# Nanobody substitutions against a winged helix-turn-helix protein

The target is a winged helix-turn-helix domain-containing protein from Enterobacteriaceae.

Target sequence: MAFPSYKEIEIPLLLEIYNRGGEVSSSSCYKPLGKIFGLTHTEMTILLPDDTNRPQWNNMVQWARKKLVDYKYLHNAKESGLGIWKLTPDGIKKAESLSTRLNIDYPDDVPETFESPRII

Starting nanobody, numbered sequentially along the chain: QVQLVESGGGVVQPGRSLRLSCAASGSIGLIVSMGWYRQAPGKQRELVASIIVFIDEINYADSVKGRFTISRDNSKNTMYLQMNSLKPEDTAVYYCYANILRLTRSGRFRAHDYWGQGTQVTVSS

Modelled complex:
Amino acid sequence: MAFPSYKEIEIPLLLEIYNRGGEVSSSSCYKPLGKIFGLTHTEMTILLPDDTNRPQWNNMVQWARKKLVDYKYLHNAKESGLGIWKLTPDGIKKAESLSTRLNIDYPDDVPETFESPRII
Amino acid sequence: QVQLVESGGGVVQPGRSLRLSCAASGSIGLIVSMGWYRQAPGKQRELVASIIVFIDEINYADSVKGRFTISRDNSKNTMYLQMNSLKPEDTAVYYCYANILRLTRSGRFRAHDYWGQGTQVTVSS
């Protein structure tokens, strides 16, 4: 499956940061978000076609983060520090509102073994 | 267990209108995005219109801008596609789509894509 759009990553990113107490290092987000969308390790290591040696997945997550900053749900780098992603008060309120719709208890990963093809 | 059901497809003459509906049912978590894709014979499935629910951002393919309008009715968990000024090149199977975020018992998030069965739209004289 192709990557989700960065616009589809915005809510999961907001909620992931919220679930971790509202402040995280940027590098700690890439793998957990990939698992949210069922991405394999191989998919998360596909590089951009430029010479920067950067994973395409990381770049998409960074675009989602940029949009959350634009919406004022995350602090910009000047406010929270380089490599630190931190919720604003508005971001916390938004995450709390969204979390109330996620209090449904679902089984872990049982159906995903049939839908998550391995690359090997 | 989410189900998406399309309706409203059919055969119409060029220049006419159709309204597609997509009803969502079942254990619906948090809808991240929803929209319409279409697939003509021998072609790849392509985005027609989408809503990013978080910010109510609506996007259209260039080929349908000004003619198609996507909307939703949250009270009925229903999404619509109003298709005006239909052209033969709009002929395709139209699929409704949603990306839905769910919370597992261990507190992990999972996002899943859900698709409807498709509804045929045919625009011909």
């Amino acid at each position: 499956m192709a990557f989700p759009s960065y616009k589809e990553i915005e809510i999961p990113l907001l909620l992931e940061i919220y679930n971790r107490g509202g402040e995280v290092s940027s590098s700690s987000c890439y793998k957990p978000l990939g698992k949210i969308f069922g991405l394999t390790h191989t998919e998360m290591t596909i590089l951009l076609p430029d010479d920067t040696n950067r994973p395409q997945w990381n770049n998409m997550v960074q675009w989602a983060r940029k949009k959350l900053v634009d919406y004022k749900y995350l602090h910009n780098a000047k406010e929270s520090g380089l490599g630190i992603w931190k919720l604003t008060p508005d971001g916390i309120k938004k995450a709390e509102s969204l979390s109330t719709r996620l209090n449904i208890d679902y089984p872990d990963d049982v159906p995903e073994t049939f839908e998550s093809p391995r690359i090997i | 267990q989410v189900q998406l059901v399309e309706s409203g497809g059919g055969v119409v003459q060029p220049g006419r209108s159709l309204r597609l509906s997509c009803a969502a049912s079942g254990s619906i978590g948090l809808i991240v995005s929803m929209g319409w894709y279409r697939q003509a014979p021998g072609k790849q499935r392509e985005l027609v219109a989408s809503i990013i629910v978080f910010i109510d951002e609506i996007n259209y393919a260039d080929s349908v801008k000004g003619r198609f309008t996507i909307s939703r009715d949250n009270s009925k968990n229903t999404m619509y596609l109003q298709m005006n000024s239909l052209k033969p090149e709009d002929t395709a199977v139209y699929y409704c789509y949603a990306n839905i975020l769910r919370l597992t018992r261990s507190g992990r998030f999972r996002a899943h894509d859900y698709w409807g069965q498709g509804t045929q739209v045919t625009v011909s004289s």

All structures and binding effects here come from computation, not measurement.

## G29->V/F54->Y

What is the verdict on G29->V/F54->Y?

Prediction: Detrimental. In the parent, G29 in CDR1 grazes target R101, while F54 in CDR2 sits among target side chains including I11, L14, Y71 and Y73. The variant cannot be placed reliably on the target, so no contacts explain the loss, and neither substitution can be blamed alone.

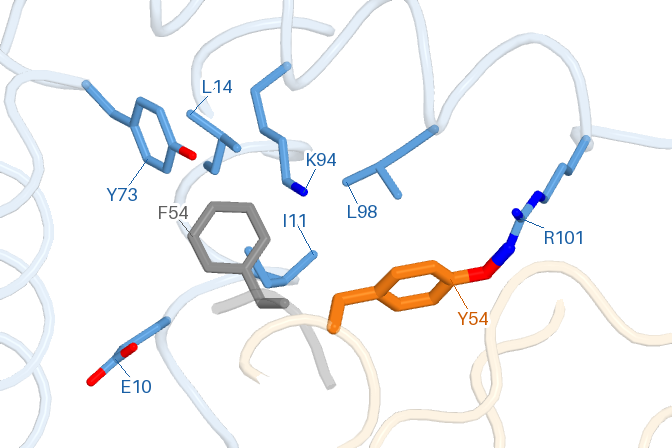
F54->Y near target I11, L14 and Y73, with the old side chain gray, the new one orange and target residues blue. Here and below, any dashes link polar atoms that lie close in one sampled model; only those that persist from model to model count as bonds in the text.

## L103->G/F109->M

How does L103->G/F109->M compare with the parent in affinity?

Prediction: It outperforms the parent and replaces it. In CDR3, M109 keeps the phenylalanine's contacts with target L15, I36 and L102, and trades N19 for E16. G103 loses the leucine's backbone hydrogen bond to target Y106. Flexible methionine may fit the nonpolar patch better, or glycine may relax the loop, but their effects cannot be separated.

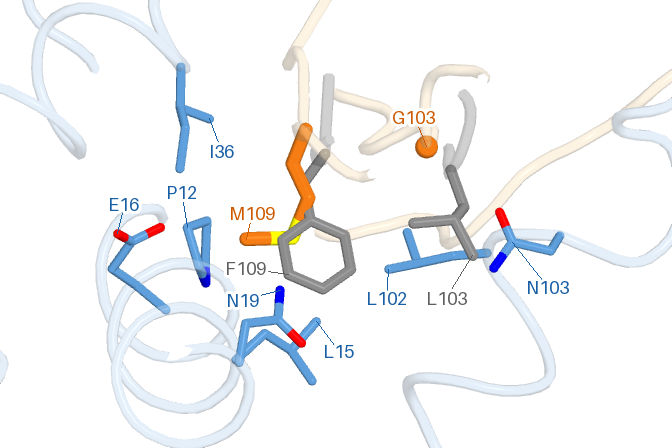
L103->G/F109->M beside target L15, E16, I36, L102 and N103.

## F54->L

Is F54->L a gain-of-affinity substitution?

Prediction: Yes, affinity improves greatly, and this variant becomes the parent. L54 still rests against target E10, I11, Y71, Y73 and K94, but no longer reaches L14, L68 or L98. Binder N59 gains a hydrogen bond to target K7. The smaller, branched side chain may let CDR2 seat more comfortably.

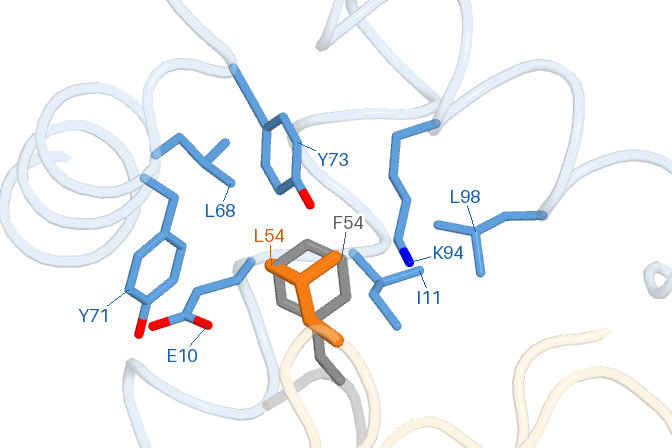
F54->L among target E10, I11, Y71, Y73 and K94.

## G29->A

In which direction, if any, does G29->A move binding?

Prediction: Downward, so glycine stays. Both residues only skim the target near its N103, but with alanine the nanobody shifts, and binder L30 leaves target L98 and R101 for I11 and L15. Even a methyl group here may disturb the shape of CDR1.

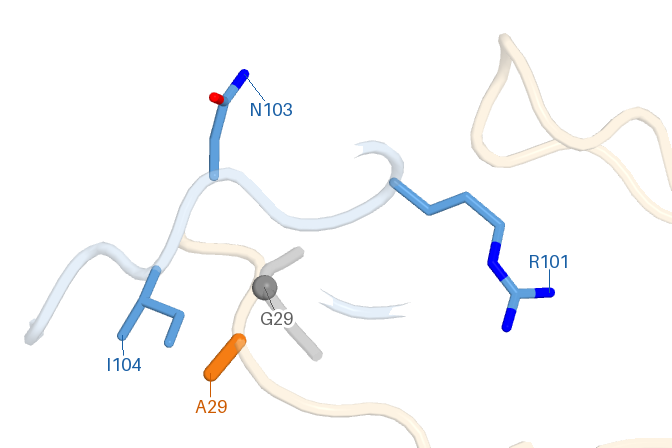
G29->A near target R101, N103 and I104.

## H112->N

Does H112->N make binding tighter, looser or the same?

Prediction: About the same, and the parent is kept. H112 in CDR3 lies against target Y106 and hydrogen-bonds to it, whereas asparagine hardly reaches it. That interaction seems to contribute little.

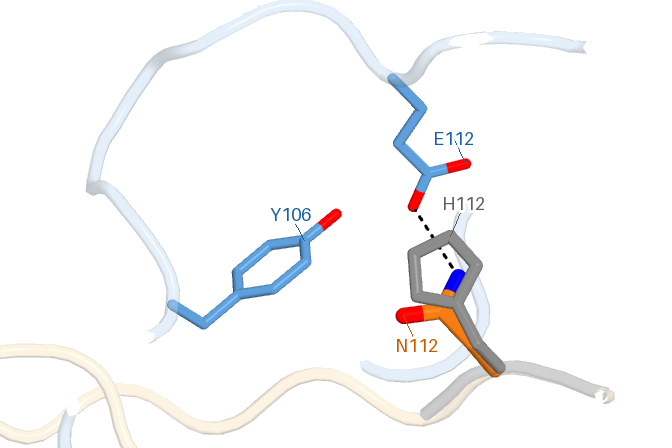
H112->N beside target Y106 and E112.

## N99->R

What is the verdict on N99->R?

Prediction: Beneficial, and R99 is carried forward. N99 in CDR3 already touches target E8. Arginine keeps that contact, adds a salt bridge to the glutamate and extends to target F37. A long, positive side chain probably suits this pairing of an acid and a ring. Binder S27 and L30 also gain backbone hydrogen bonds to target N103 and R101, respectively.

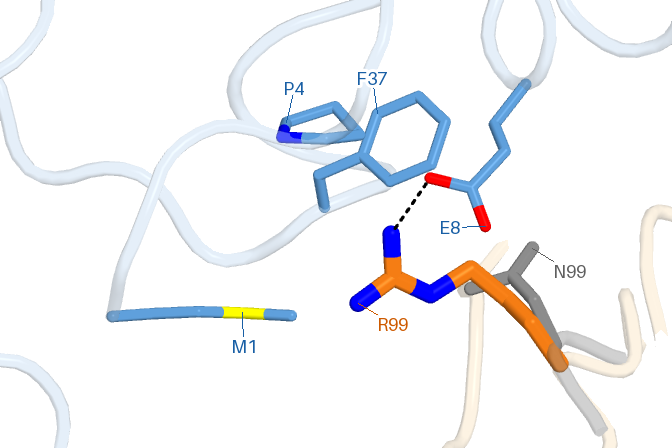
N99->R near target M1, P4, E8 and F37.

## S27->D/L30->F

How does the affinity of S27->D/L30->F compare with the parent's?

Prediction: It falls far short. In CDR1, D27 loses the serine's bond to target N103 and finds no lasting partner. F30 keeps the leucine's packing and adds target I11, but loses the backbone bond to target R101. Binder L54 also leaves target E10, Y71 and Y73, suggesting that one or both substitutions unsettle CDR2.

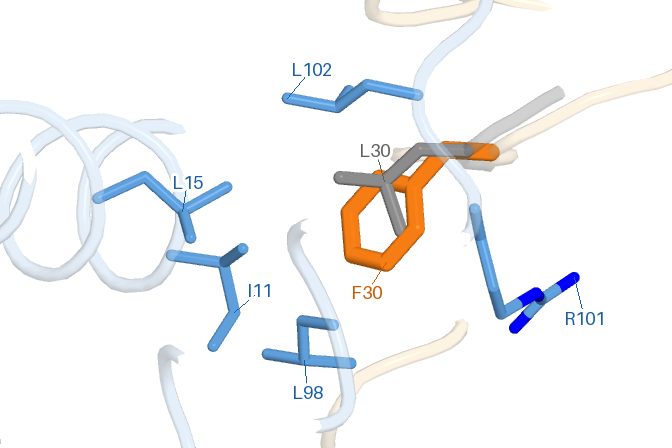
L30->F among target I11, L98, R101 and L102.

## S27->T

Does S27->T raise affinity?

Prediction: No, it is essentially unchanged, and serine stays. Threonine gives up the backbone hydrogen bond to target N103 and only brushes that loop. The bond may be dispensable, or offset by a new salt bridge between binder R110 and target D109.

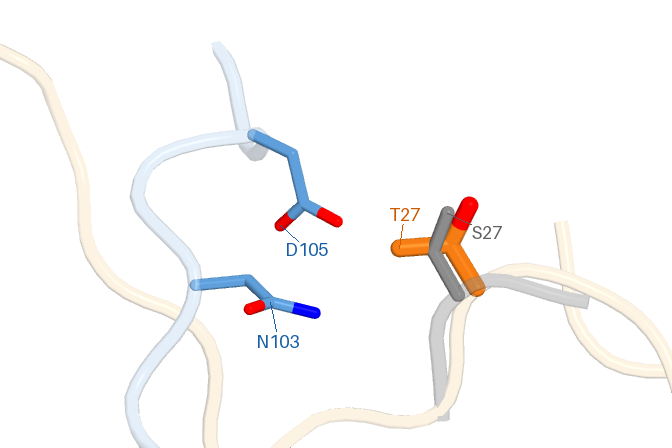
S27->T near target N103 and D105.

## R108->T

Which way, if any, does binding move with R108->T?

Prediction: No clear change, so the parent stands. R108 in CDR3 has no stable partner on the target, and threonine merely grazes target D108. There appears to be little to lose or gain.

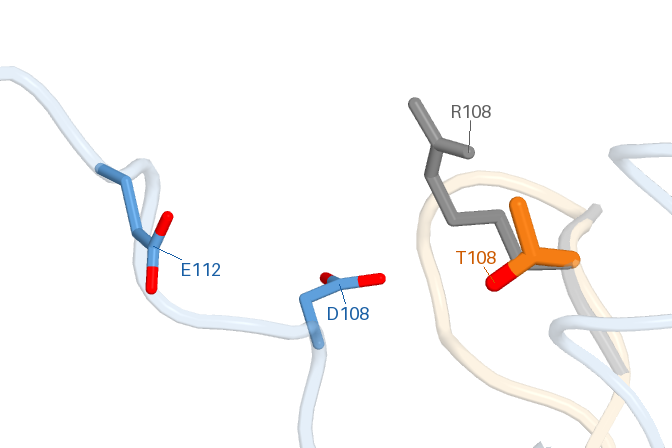
R108->T near target D108 and E112.

## L54->R

Is binding tighter, looser or the same with L54->R?

Prediction: Much looser. Arginine forms a salt bridge with target E10 and still touches I11 and Y71, but loses the leucine's contacts with Y73 and K94. Binder N59 also loses its bond to target K7. The new ion pair probably cannot repay the cost of placing a long, charged side chain in a largely nonpolar site.

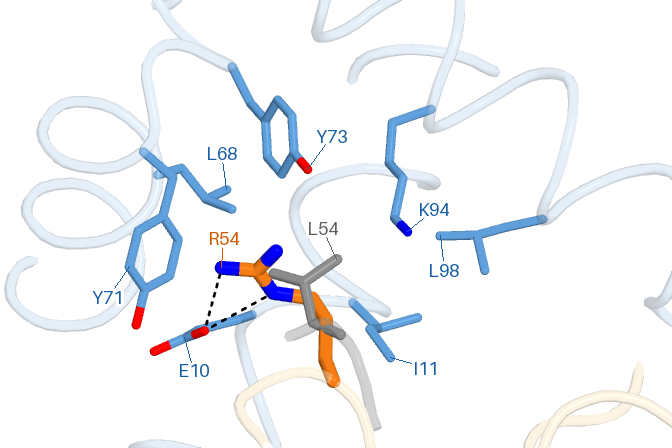
L54->R among target E10, I11, Y71, Y73 and K94.

## I55->A/G103->D

What is the verdict on I55->A/G103->D?

Prediction: Strongly detrimental. I55 in CDR2 leans on target Y71, which alanine scarcely reaches. In the current parent, G103 makes backbone hydrogen bonds with target N103, D105 and Y106. Aspartate touches target L102 but keeps only the N103 bond, and the nanobody shifts. Lost packing, disrupted backbone pairing or both could be responsible.

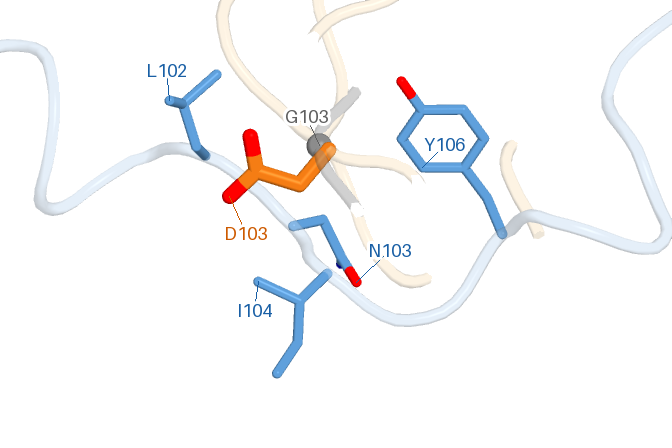
G103->D beside target L102, N103, I104 and Y106.

## I31->A

How does I31->A compare with the parent in affinity?

Prediction: It matches closely and is not adopted. Either side chain at this CDR1 position only skims target I11, so the isoleucine's bulk seems unimportant. Neighboring binder V32 swaps target E8 for I11.

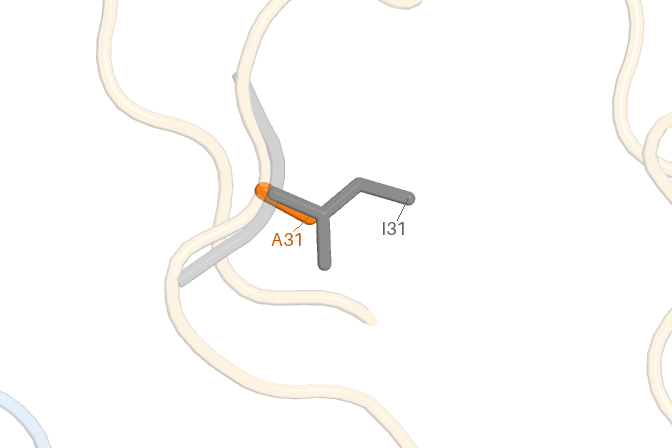
I31->A, with no target residue close enough to be drawn.

## S33->F

Is S33->F a gain-of-affinity substitution?

Prediction: No, it reduces affinity. S33 in CDR1 hydrogen-bonds to target E8. Phenylalanine still touches that glutamate but has no hydroxyl to offer it, a likely reason for the decline. Binder V32 also loses contact with target E8, and binder L54 with target E10.

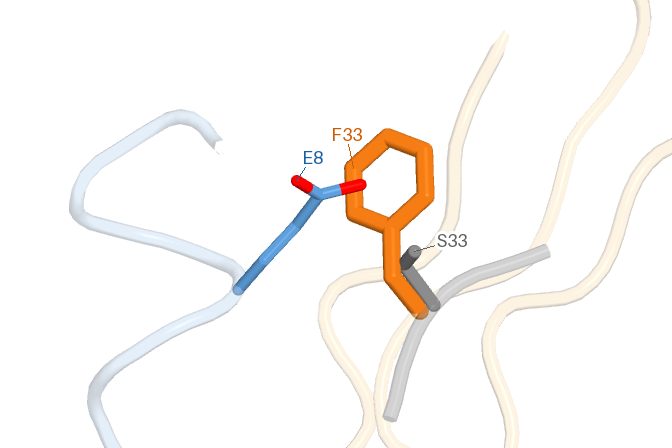
S33->F beside target E8.

## H112->N with R99 present

With R99 now in the parent, which way does H112->N move binding?

Prediction: Neither way appreciably, and histidine stays. Packing against target Y106 again dwindles to a light touch. A similar result in a different parent strengthens the inference that this contact is peripheral.

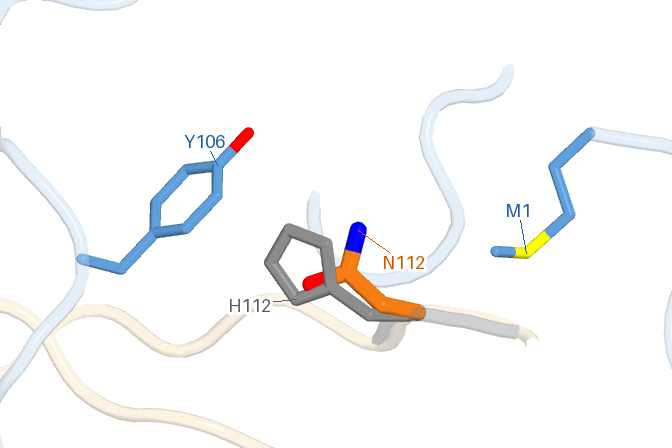
H112->N near target M1 and Y106.

## R108->Y

Does R108->Y give tighter, looser or the same binding?

Prediction: Much the same, so arginine remains. Neither residue holds a contact with the target. Charged, small polar and aromatic side chains all appear to be tolerated here.

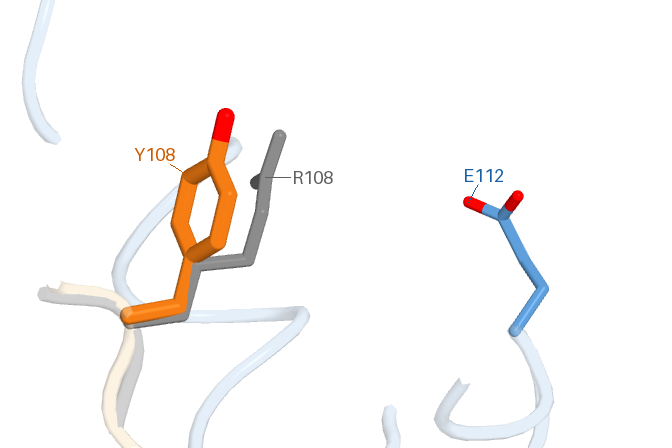
R108->Y near target E112.

## L54->M/E57->N

What is the verdict on L54->M/E57->N?

Prediction: Detrimental. M54 touches target I11 and L98 but abandons E10, Y71, Y73 and K94. Also in CDR2, N57 replaces the glutamate's salt bridge to target K7 with a hydrogen bond, while binder N59 loses its own bond to that lysine. Either poorer packing or the missing charge could explain the result.

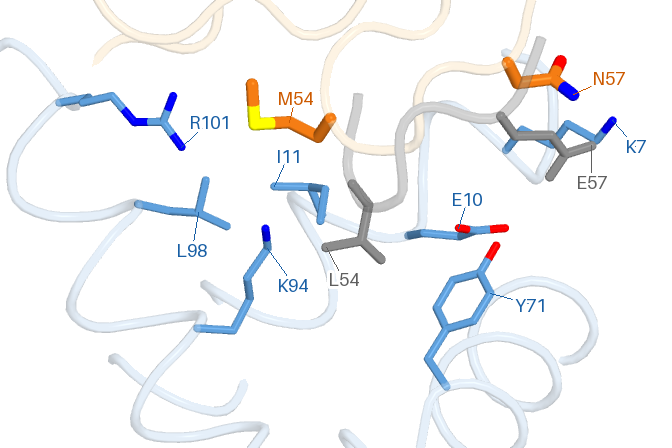
L54->M/E57->N near target K7, E10, I11, Y71 and L98.

## S33->A

How does S33->A compare with the parent in affinity?

Prediction: It falls far below the parent. Alanine still touches target E8 but cannot make the serine's hydrogen bond. Backbone bonds also disappear between binder L30 and target R101, and between binder G103 and target Y106. Since both a small and a large nonpolar replacement fare worse, the hydroxyl probably matters more than size.

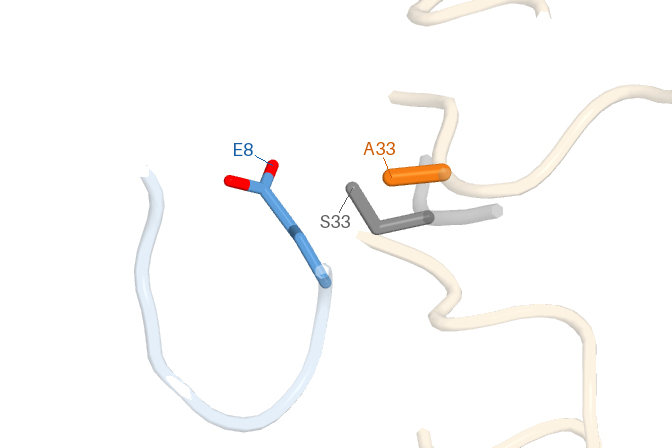
S33->A beside target E8.

## What the target wants from a binder

The best design carries F54->L/N99->R/L103->G/F109->M and is predicted to bind far better than the starting nanobody.

Final sequence: QVQLVESGGGVVQPGRSLRLSCAASGSIGLIVSMGWYRQAPGKQRELVASIIVLIDEINYADSVKGRFTISRDNSKNTMYLQMNSLKPEDTAVYYCYARILRGTRSGRMRAHDYWGQGTQVTVSS

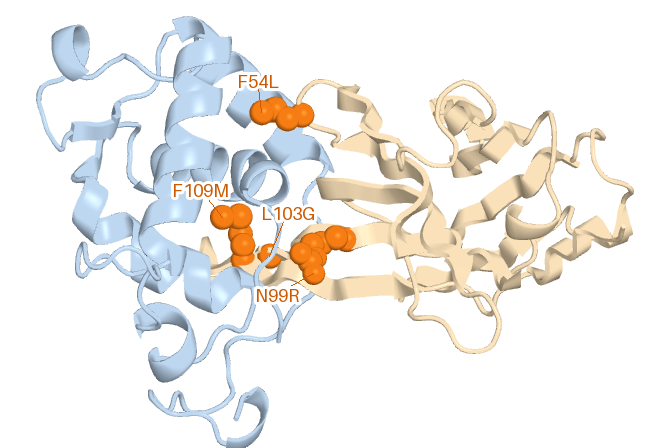
The whole final complex, with the target pale blue, the binder pale orange and side chains that differ from the start as orange spheres.

The predictions favor a compact, branched, nonpolar side chain at binder position 54, facing target I11, Y71 and Y73. Leucine does much better there than phenylalanine or arginine. They also favor polar partners for target E8: a hydroxyl at binder position 33 and an arginine at 99. Binder E57 and N59 engage target K7, although neither is tested alone.

In the modelled complex, binder L30 rests against target L98, R101 and L102, and binder M109 covers target L15 and I36. Binder G103 pairs its backbone with the target loop from N103 to Y106. The evidence for these three binder residues comes only from paired substitutions.

The predictions argue against adding a side chain at binder G29, making position 33 nonpolar, or trading the packing at 54 for a salt bridge. They also strongly disfavor S27->D/L30->F and I55->A/G103->D. Binder positions 31, 108 and 112 tolerate the substitutions tried, as 27 tolerates threonine, with no clear predicted gain.